Student: How does a binder cover a greasy patch of sheet when charged side chains line its edges? That is the problem on this bacterial SnoaL-like domain-containing protein.

The target sequence is: MQKNDNATQVINQMFKAFKTGNTSELLKTISEDSLWIYKGPEELPYTGEYKGKKGVESFITGISAYVEVLDFQIFKIVSDGETVFVSGLEKQRIKSNDKILEQKWVQIYTVKDGLITSMEEFADTAYALELFQSKAQHS

The starting minibinder, with two helices and 64 residues, is: SKLEKRLRSLEENMNDMKDAIKFLEEKAEEEDGDDEDIREIIFFLKQILKSQEKMREEVKKKLQ

Computed backbone of the complex, before any changes:
Amino acid sequence: MQKNDNATQVINQMFKAFKTGNTSELLKTISEDSLWIYKGPEELPYTGEYKGKKGVESFITGISAYVEVLDFQIFKIVSDGETVFVSGLEKQRIKSNDKILEQKWVQIYTVKDGLITSMEEFADTAYALELFQSKAQHS
Amino acid sequence: SKLEKRLRSLEENMNDMKDAIKFLEEKAEEEDGDDEDIREIIFFLKQILKSQEKMREEVKKKLQ
């Protein structure tokens, strides 16, 4: 797999825009018919499917209603043709109970014609749900 | 029941991860280039899968 192919460049462009809060630039990397999927139990508030540019924007901005992102690290980006795999780590404070959620994740992207057409995210959603359902802590 | 729905969601998510792992394992065998990077991603998926297996057993105990 090559790190500098067209698909990897699109993913790097998207992450750069994400990390700088530049939603307009991020949405330029997203196809009109894209499908983004966060896989998990329905009780997690951000589990679901998010269609198109509006769906992606809703996914990214909607998470902030439930968590505060404390750390976001990208470890590896690996491509195979149109498919790009990304691994990383995210640390979040759950707003409803102040629990700290730190989890590894993997995202699988499809890139066609220079645009992201799909993303699926895998994370320890069972652990995340356990923390979301925990009693609040003082701090 | 809520526990039965949760069990199905866990099993579906675990199956999707297993499919992704299988795909990546096949790609690691096709090319010598960045096998280390592919194997690191496989490792991450397996860690997530292992944690979800533990939760599945806990949900099953609650259903007994």

Tutor: It has to pair nonpolar surfaces without burying charges that lack a partner. All structures and outcomes here are computed predictions, not measurements.

Student: What happens with the binder edit Phe44 to His, in helix 2?

Tutor: It is predicted to be tolerated, with no gain, so the start remains our reference, the best design so far. Histidine keeps the target's Phe75 and Ser87 but gives up Gly88, Lys104 and Val106. The contacts don't explain why that costs so little.

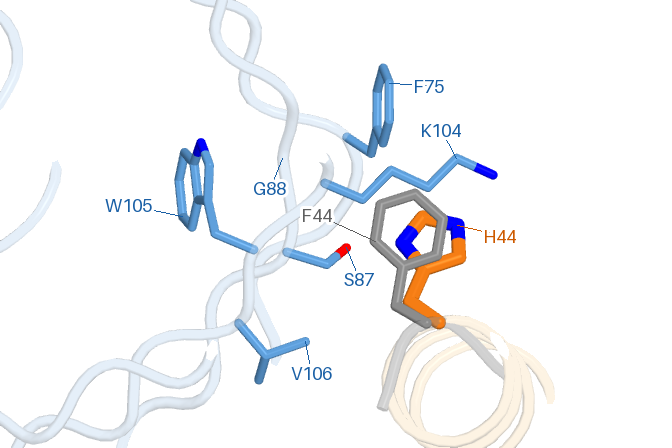
Phe44 to His beside target Phe75, Ser87 and Val106, with the old side chain gray, the new one orange and target residues blue. The close-ups each come from a single predicted structure, whose polar contacts are dashed; a bond that most other predictions lack is treated as absent in the text.

Student: And Ala20 to Pro, in helix 1?

Tutor: Predicted affinity is higher, and this candidate becomes the reference. Alanine hardly reaches the target's Ile108, whereas proline rests against it. Proline usually strains a helix, so the added nonpolar contact may outweigh that cost.

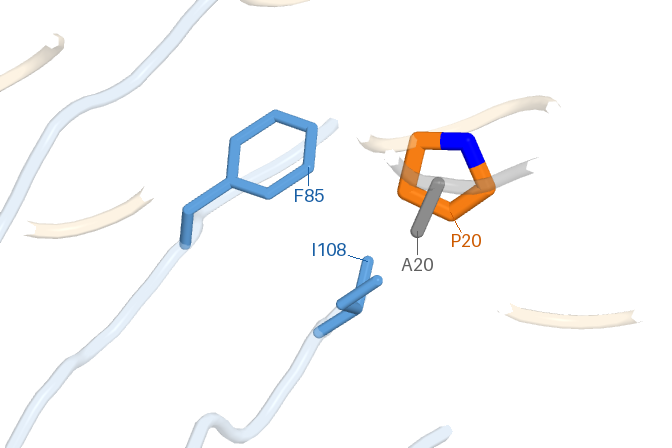
Ala20 to Pro near target Phe85 and Ile108.

Student: What about Asp16 to Ser, one turn earlier?

Tutor: Predicted binding is essentially unchanged, and the reference stays. Serine still touches the target's Lys39 but loses the salt bridge to it and the contact with Phe122. It also removes a negative charge near target Glu120, which perhaps compensates.

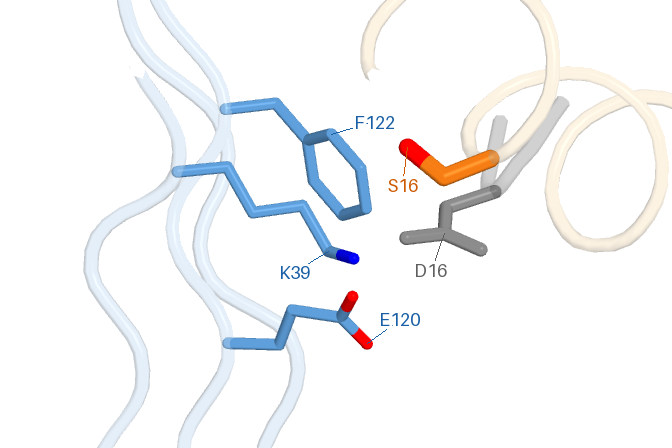
Asp16 to Ser near target Lys39, Glu120 and Phe122.

Student: Suppose we combine Arg6 to Ser, Ile41 to Tyr, Phe44 to Tyr and Met55 to Phe?

Tutor: That is predicted to be severely damaging, and no reliable bound arrangement emerges. In the reference, Arg6 pairs with target Glu43, Met55 touches target Ala126, and Ile41 and Phe44 lie on the sheet. Tyrosines might crowd that surface, but no single edit can be blamed.

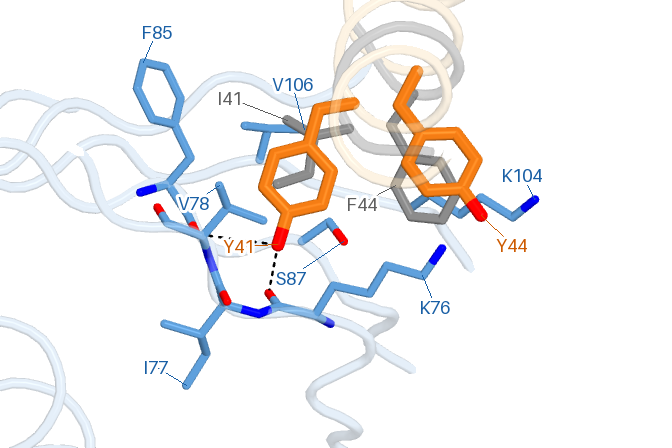
Ile41 to Tyr and Phe44 to Tyr, with target Val78, Phe85 and Val106.

Student: How about Glu12 to Ala, Asp37 to Ala, Ser51 to Arg and Gln52 to Phe?

Tutor: The set is predicted to be neutral and isn't kept. Position 12 has no steady partner either way. Ala37 loses salt bridges to target Lys3 and Lys76, while Arg51 turns a hydrogen bond with target Asp124 into a salt bridge. Phe52 trades a hydrogen bond to target Thr125 for contact with Asp124. Gains and losses may cancel.

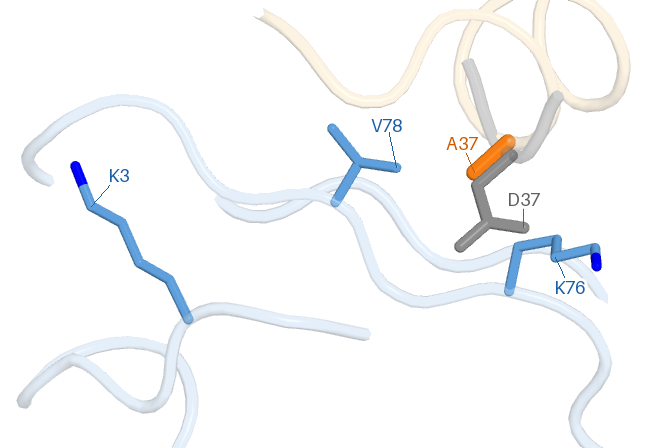
Asp37 to Ala near target Lys3, Lys76 and Val78.

Student: What do Lys5 to Arg and Gln52 to His do?

Tutor: Together they are predicted to boost binding, and both enter the reference. Arg5 keeps the salt bridge to Glu42 in a target loop and now also lies against that residue. His52 loses glutamine's hydrogen bond and only grazes target Ala123 and Thr125. Arginine's extra contact could help, but neither edit is tried alone.

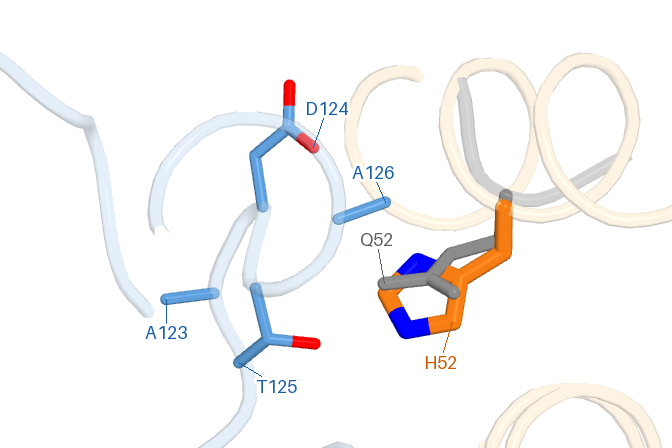
Gln52 to His beside target Ala123, Asp124 and Thr125.

Student: And Ile48 to Phe, in helix 2?

Tutor: Predicted affinity stays about level, so the reference keeps isoleucine. The ring retains the target's Trp105, Phe122 and Ala123 and adds Lys104, Val106 and Asp124. Meanwhile, binder Arg6 loses its salt bridge to target Glu43, and Ser9 its hydrogen bond to the target's Gly40 backbone, possibly offsetting the gain.

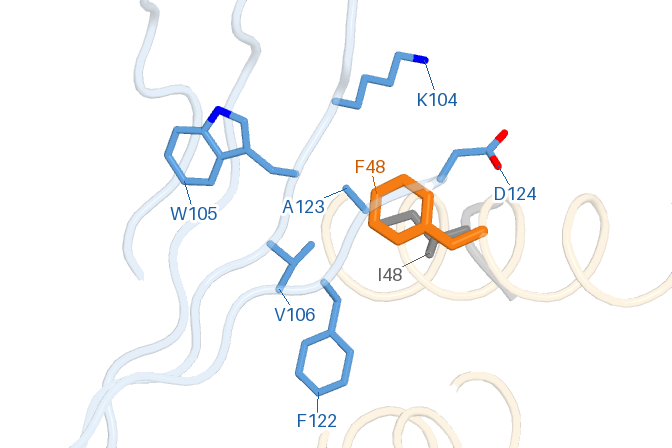
Ile48 to Phe among target Lys104, Trp105, Val106 and Phe122.

Student: What comes of Asn13 to Gln, Pro20 to Lys, Ser51 to Pro and Met55 to Leu?

Tutor: This candidate is predicted to diminish binding and is dropped. Gln13 and Leu55 keep their predecessors' partners, and Lys20 even adds a salt bridge to target Glu120. Pro51, however, loses the hydrogen bond to target Asp124 and may distort helix 2, though its share is uncertain.

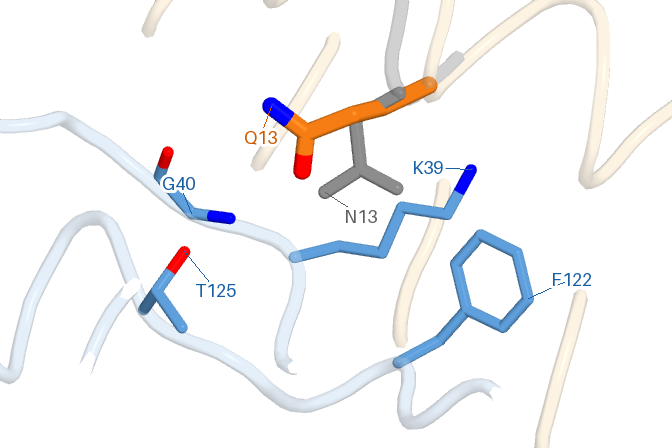
Asn13 to Gln near target Lys39 and Phe122.

Student: What about Asn13 to Phe, Met17 to Leu, Lys27 to Leu and Ile48 to Phe?

Tutor: The combination is predicted to be advantageous and becomes the reference. Phe13 keeps target Lys39 and reaches Phe122, which Leu17 touches as methionine did. Leu27 rests on target Asp80 in place of a salt bridge, and Phe48 again spreads across the sheet. Binder Pro20 now meets Phe122 too, suggesting a fuller nonpolar cluster around that target ring. Since Phe48 alone makes little difference, at least one companion edit seems to matter.

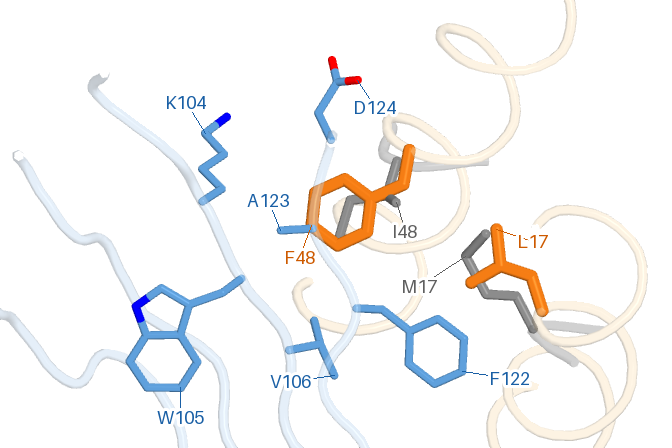
Ile48 to Phe and Met17 to Leu, with target Trp105, Val106 and Phe122.

Student: How do Arg5 to Lys, Ser9 to Phe, Leu10 to Lys and Ser51 to Lys fare?

Tutor: Predicted affinity is lower, so none is kept. Phe9 gains contact with the target loop from Lys39 to Pro41, and Lys51 pairs with target Asp124. But position 5 loses its salt bridge to target Glu42, Lys10 finds no steady partner, and binder Phe48 and His52 lose contact with Asp124. The new interactions may come at the expense of more useful ones.

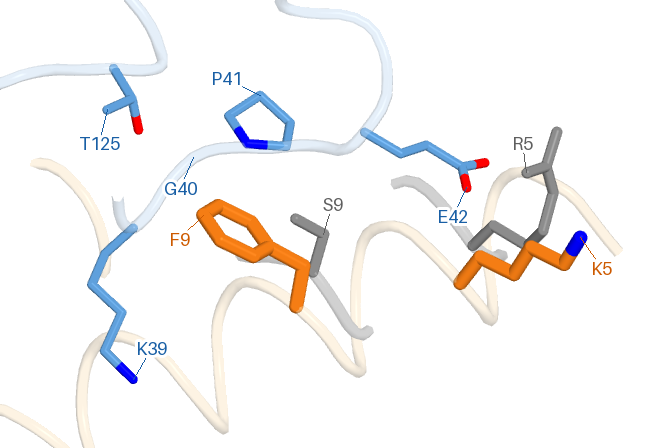
Ser9 to Phe and Arg5 to Lys beside target Lys39, Gly40, Pro41 and Glu42.

Student: And Leu17 to Tyr, Leu24 to Phe, Glu40 to Phe and Phe48 to Asp?

Tutor: Predicted affinity is far lower, with no trustworthy placement of the binder. In the reference, the first three touch target Phe122, Phe85 and Lys76, respectively. Larger rings may not fit, and Asp48 would put a charge on a largely nonpolar patch near target Asp124. Either could contribute.

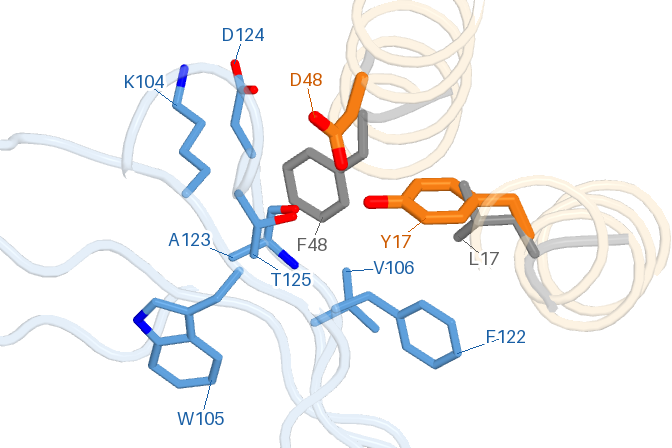
Phe48 to Asp and Leu17 to Tyr, with target Val106, Phe122 and Asp124.

Student: What does Ile41 to Trp do by itself?

Tutor: It is predicted to diminish binding sharply, so isoleucine stays. Ile41 sits against the target's Lys76, Val78, Phe85 and Val106. Tryptophan gains a hydrogen bond to target Ser87 but loses Phe85 and Val106, and neighboring binder residues lose contacts too. The site probably suits a compact side chain.

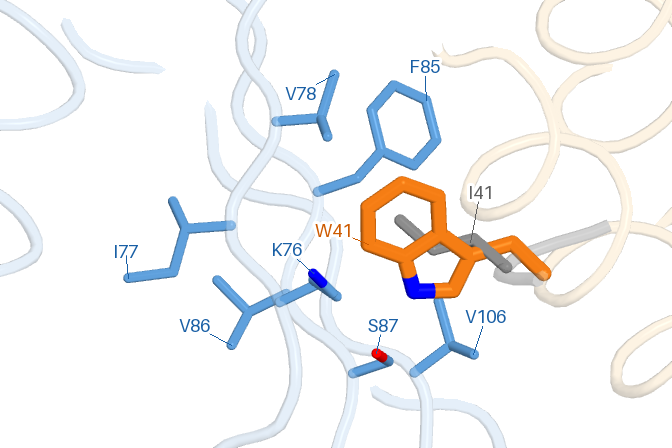
Ile41 to Trp among target Val78, Phe85, Ser87 and Val106.

Student: And Phe48 to Leu?

Tutor: That is predicted to be damaging, and the reference holds. Leucine keeps target Phe122, Ala123 and Asp124 but no longer reaches Lys104, Trp105 or Val106. In this background, the ring's reach across the sheet appears useful.

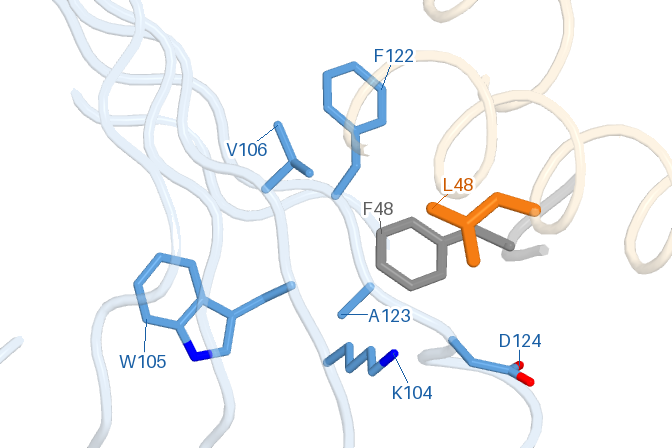
Phe48 to Leu near target Lys104, Trp105, Val106 and Phe122.

Student: What about Lys18 to Arg with Glu40 to Ser?

Tutor: The pair is predicted to be tolerated, leaving the reference as it is. Position 18 makes no lasting target contact either way. Ser40 only brushes the target's Lys76, where glutamate lay against it, so that contact seems dispensable.

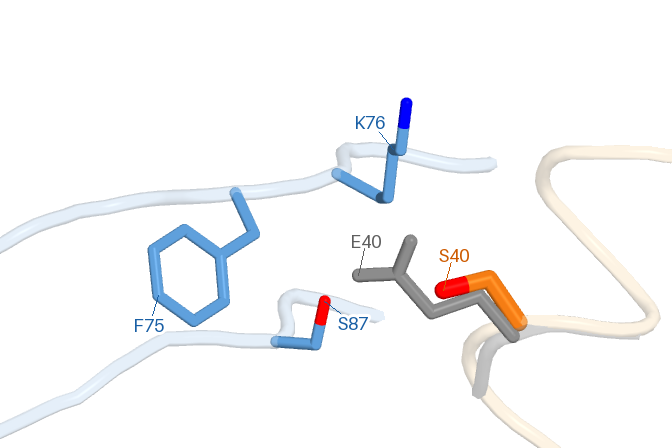
Glu40 to Ser beside target Phe75, Lys76 and Ser87.

Student: What follows from Leu17 to His, Glu40 to Tyr, Phe44 to Ser and Ser51 to Ala?

Tutor: A much lower predicted affinity, and the candidate is dropped. Ser44 abandons target Phe75, Ser87 and Lys104 and scarcely reaches Val106, while Ala51 cannot hydrogen bond to target Asp124. Tyr40 still touches target Lys76, and His17 puts a polar ring against target Phe122. Lost nonpolar coverage is a plausible cause, though the edits can't be separated.

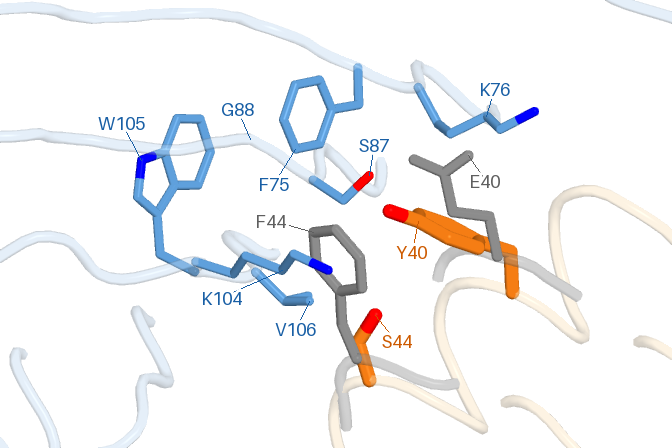
Phe44 to Ser and Glu40 to Tyr, with target Phe75, Lys76, Ser87 and Val106.

Student: And Phe48 to Arg?

Tutor: Predicted affinity is lower, so phenylalanine stays. Arginine forms a salt bridge with target Asp124 and a hydrogen bond to the Lys104 backbone, but leaves Trp105, Val106 and Phe122. Those polar bonds apparently don't repay the lost packing.

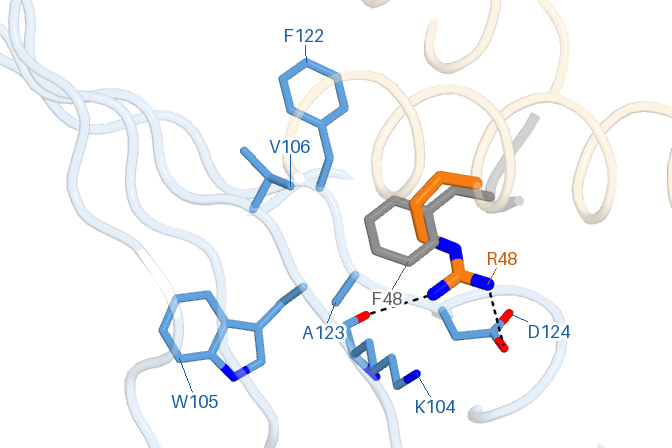
Phe48 to Arg near target Lys104, Phe122 and Asp124.

Student: Which design is best overall?

Tutor: The one carrying Lys5 to Arg, Asn13 to Phe, Met17 to Leu, Ala20 to Pro, Lys27 to Leu, Ile48 to Phe and Gln52 to His. Its predicted affinity is far higher than the start's, and its interface is modelled with confidence.

Its sequence is: SKLERRLRSLEEFMNDLKDPIKFLEELAEEEDGDDEDIREIIFFLKQFLKSHEKMREEVKKKLQ

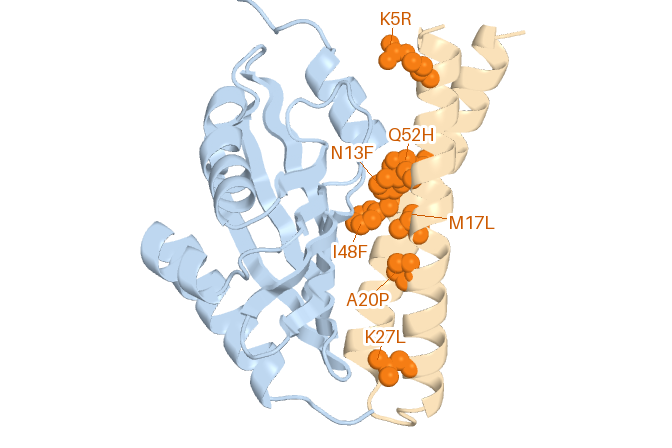
The final complex, with the target pale blue, the binder pale orange and side chains that differ from the start as orange spheres.

Student: So what does this target want from a binder?

Tutor: The predictions favor well-fitted nonpolar coverage of the sheet. On binder helix 2, that means a compact Ile41 against target Val78, Phe85 and Val106, and a ring at 44, where histidine is tolerated. Phe48 beats leucine and arginine in the final background, though it only matches isoleucine earlier. On helix 1, Phe13, Leu17 and Pro20 gather around target Phe122, with proline also covering Ile108. Of those three, only proline's benefit is isolated.

At the rim, the favored design pairs Arg5 with target Glu42, Ser51 with target Asp124 and His52 with target Thr125, while binder positions 16 and 40 accept serine. The predictions argue against tryptophan at 41, a charge at 48 and, less certainly, a small polar residue at 44. Above all, they discourage gaining a hydrogen bond or salt bridge at the cost of central packing.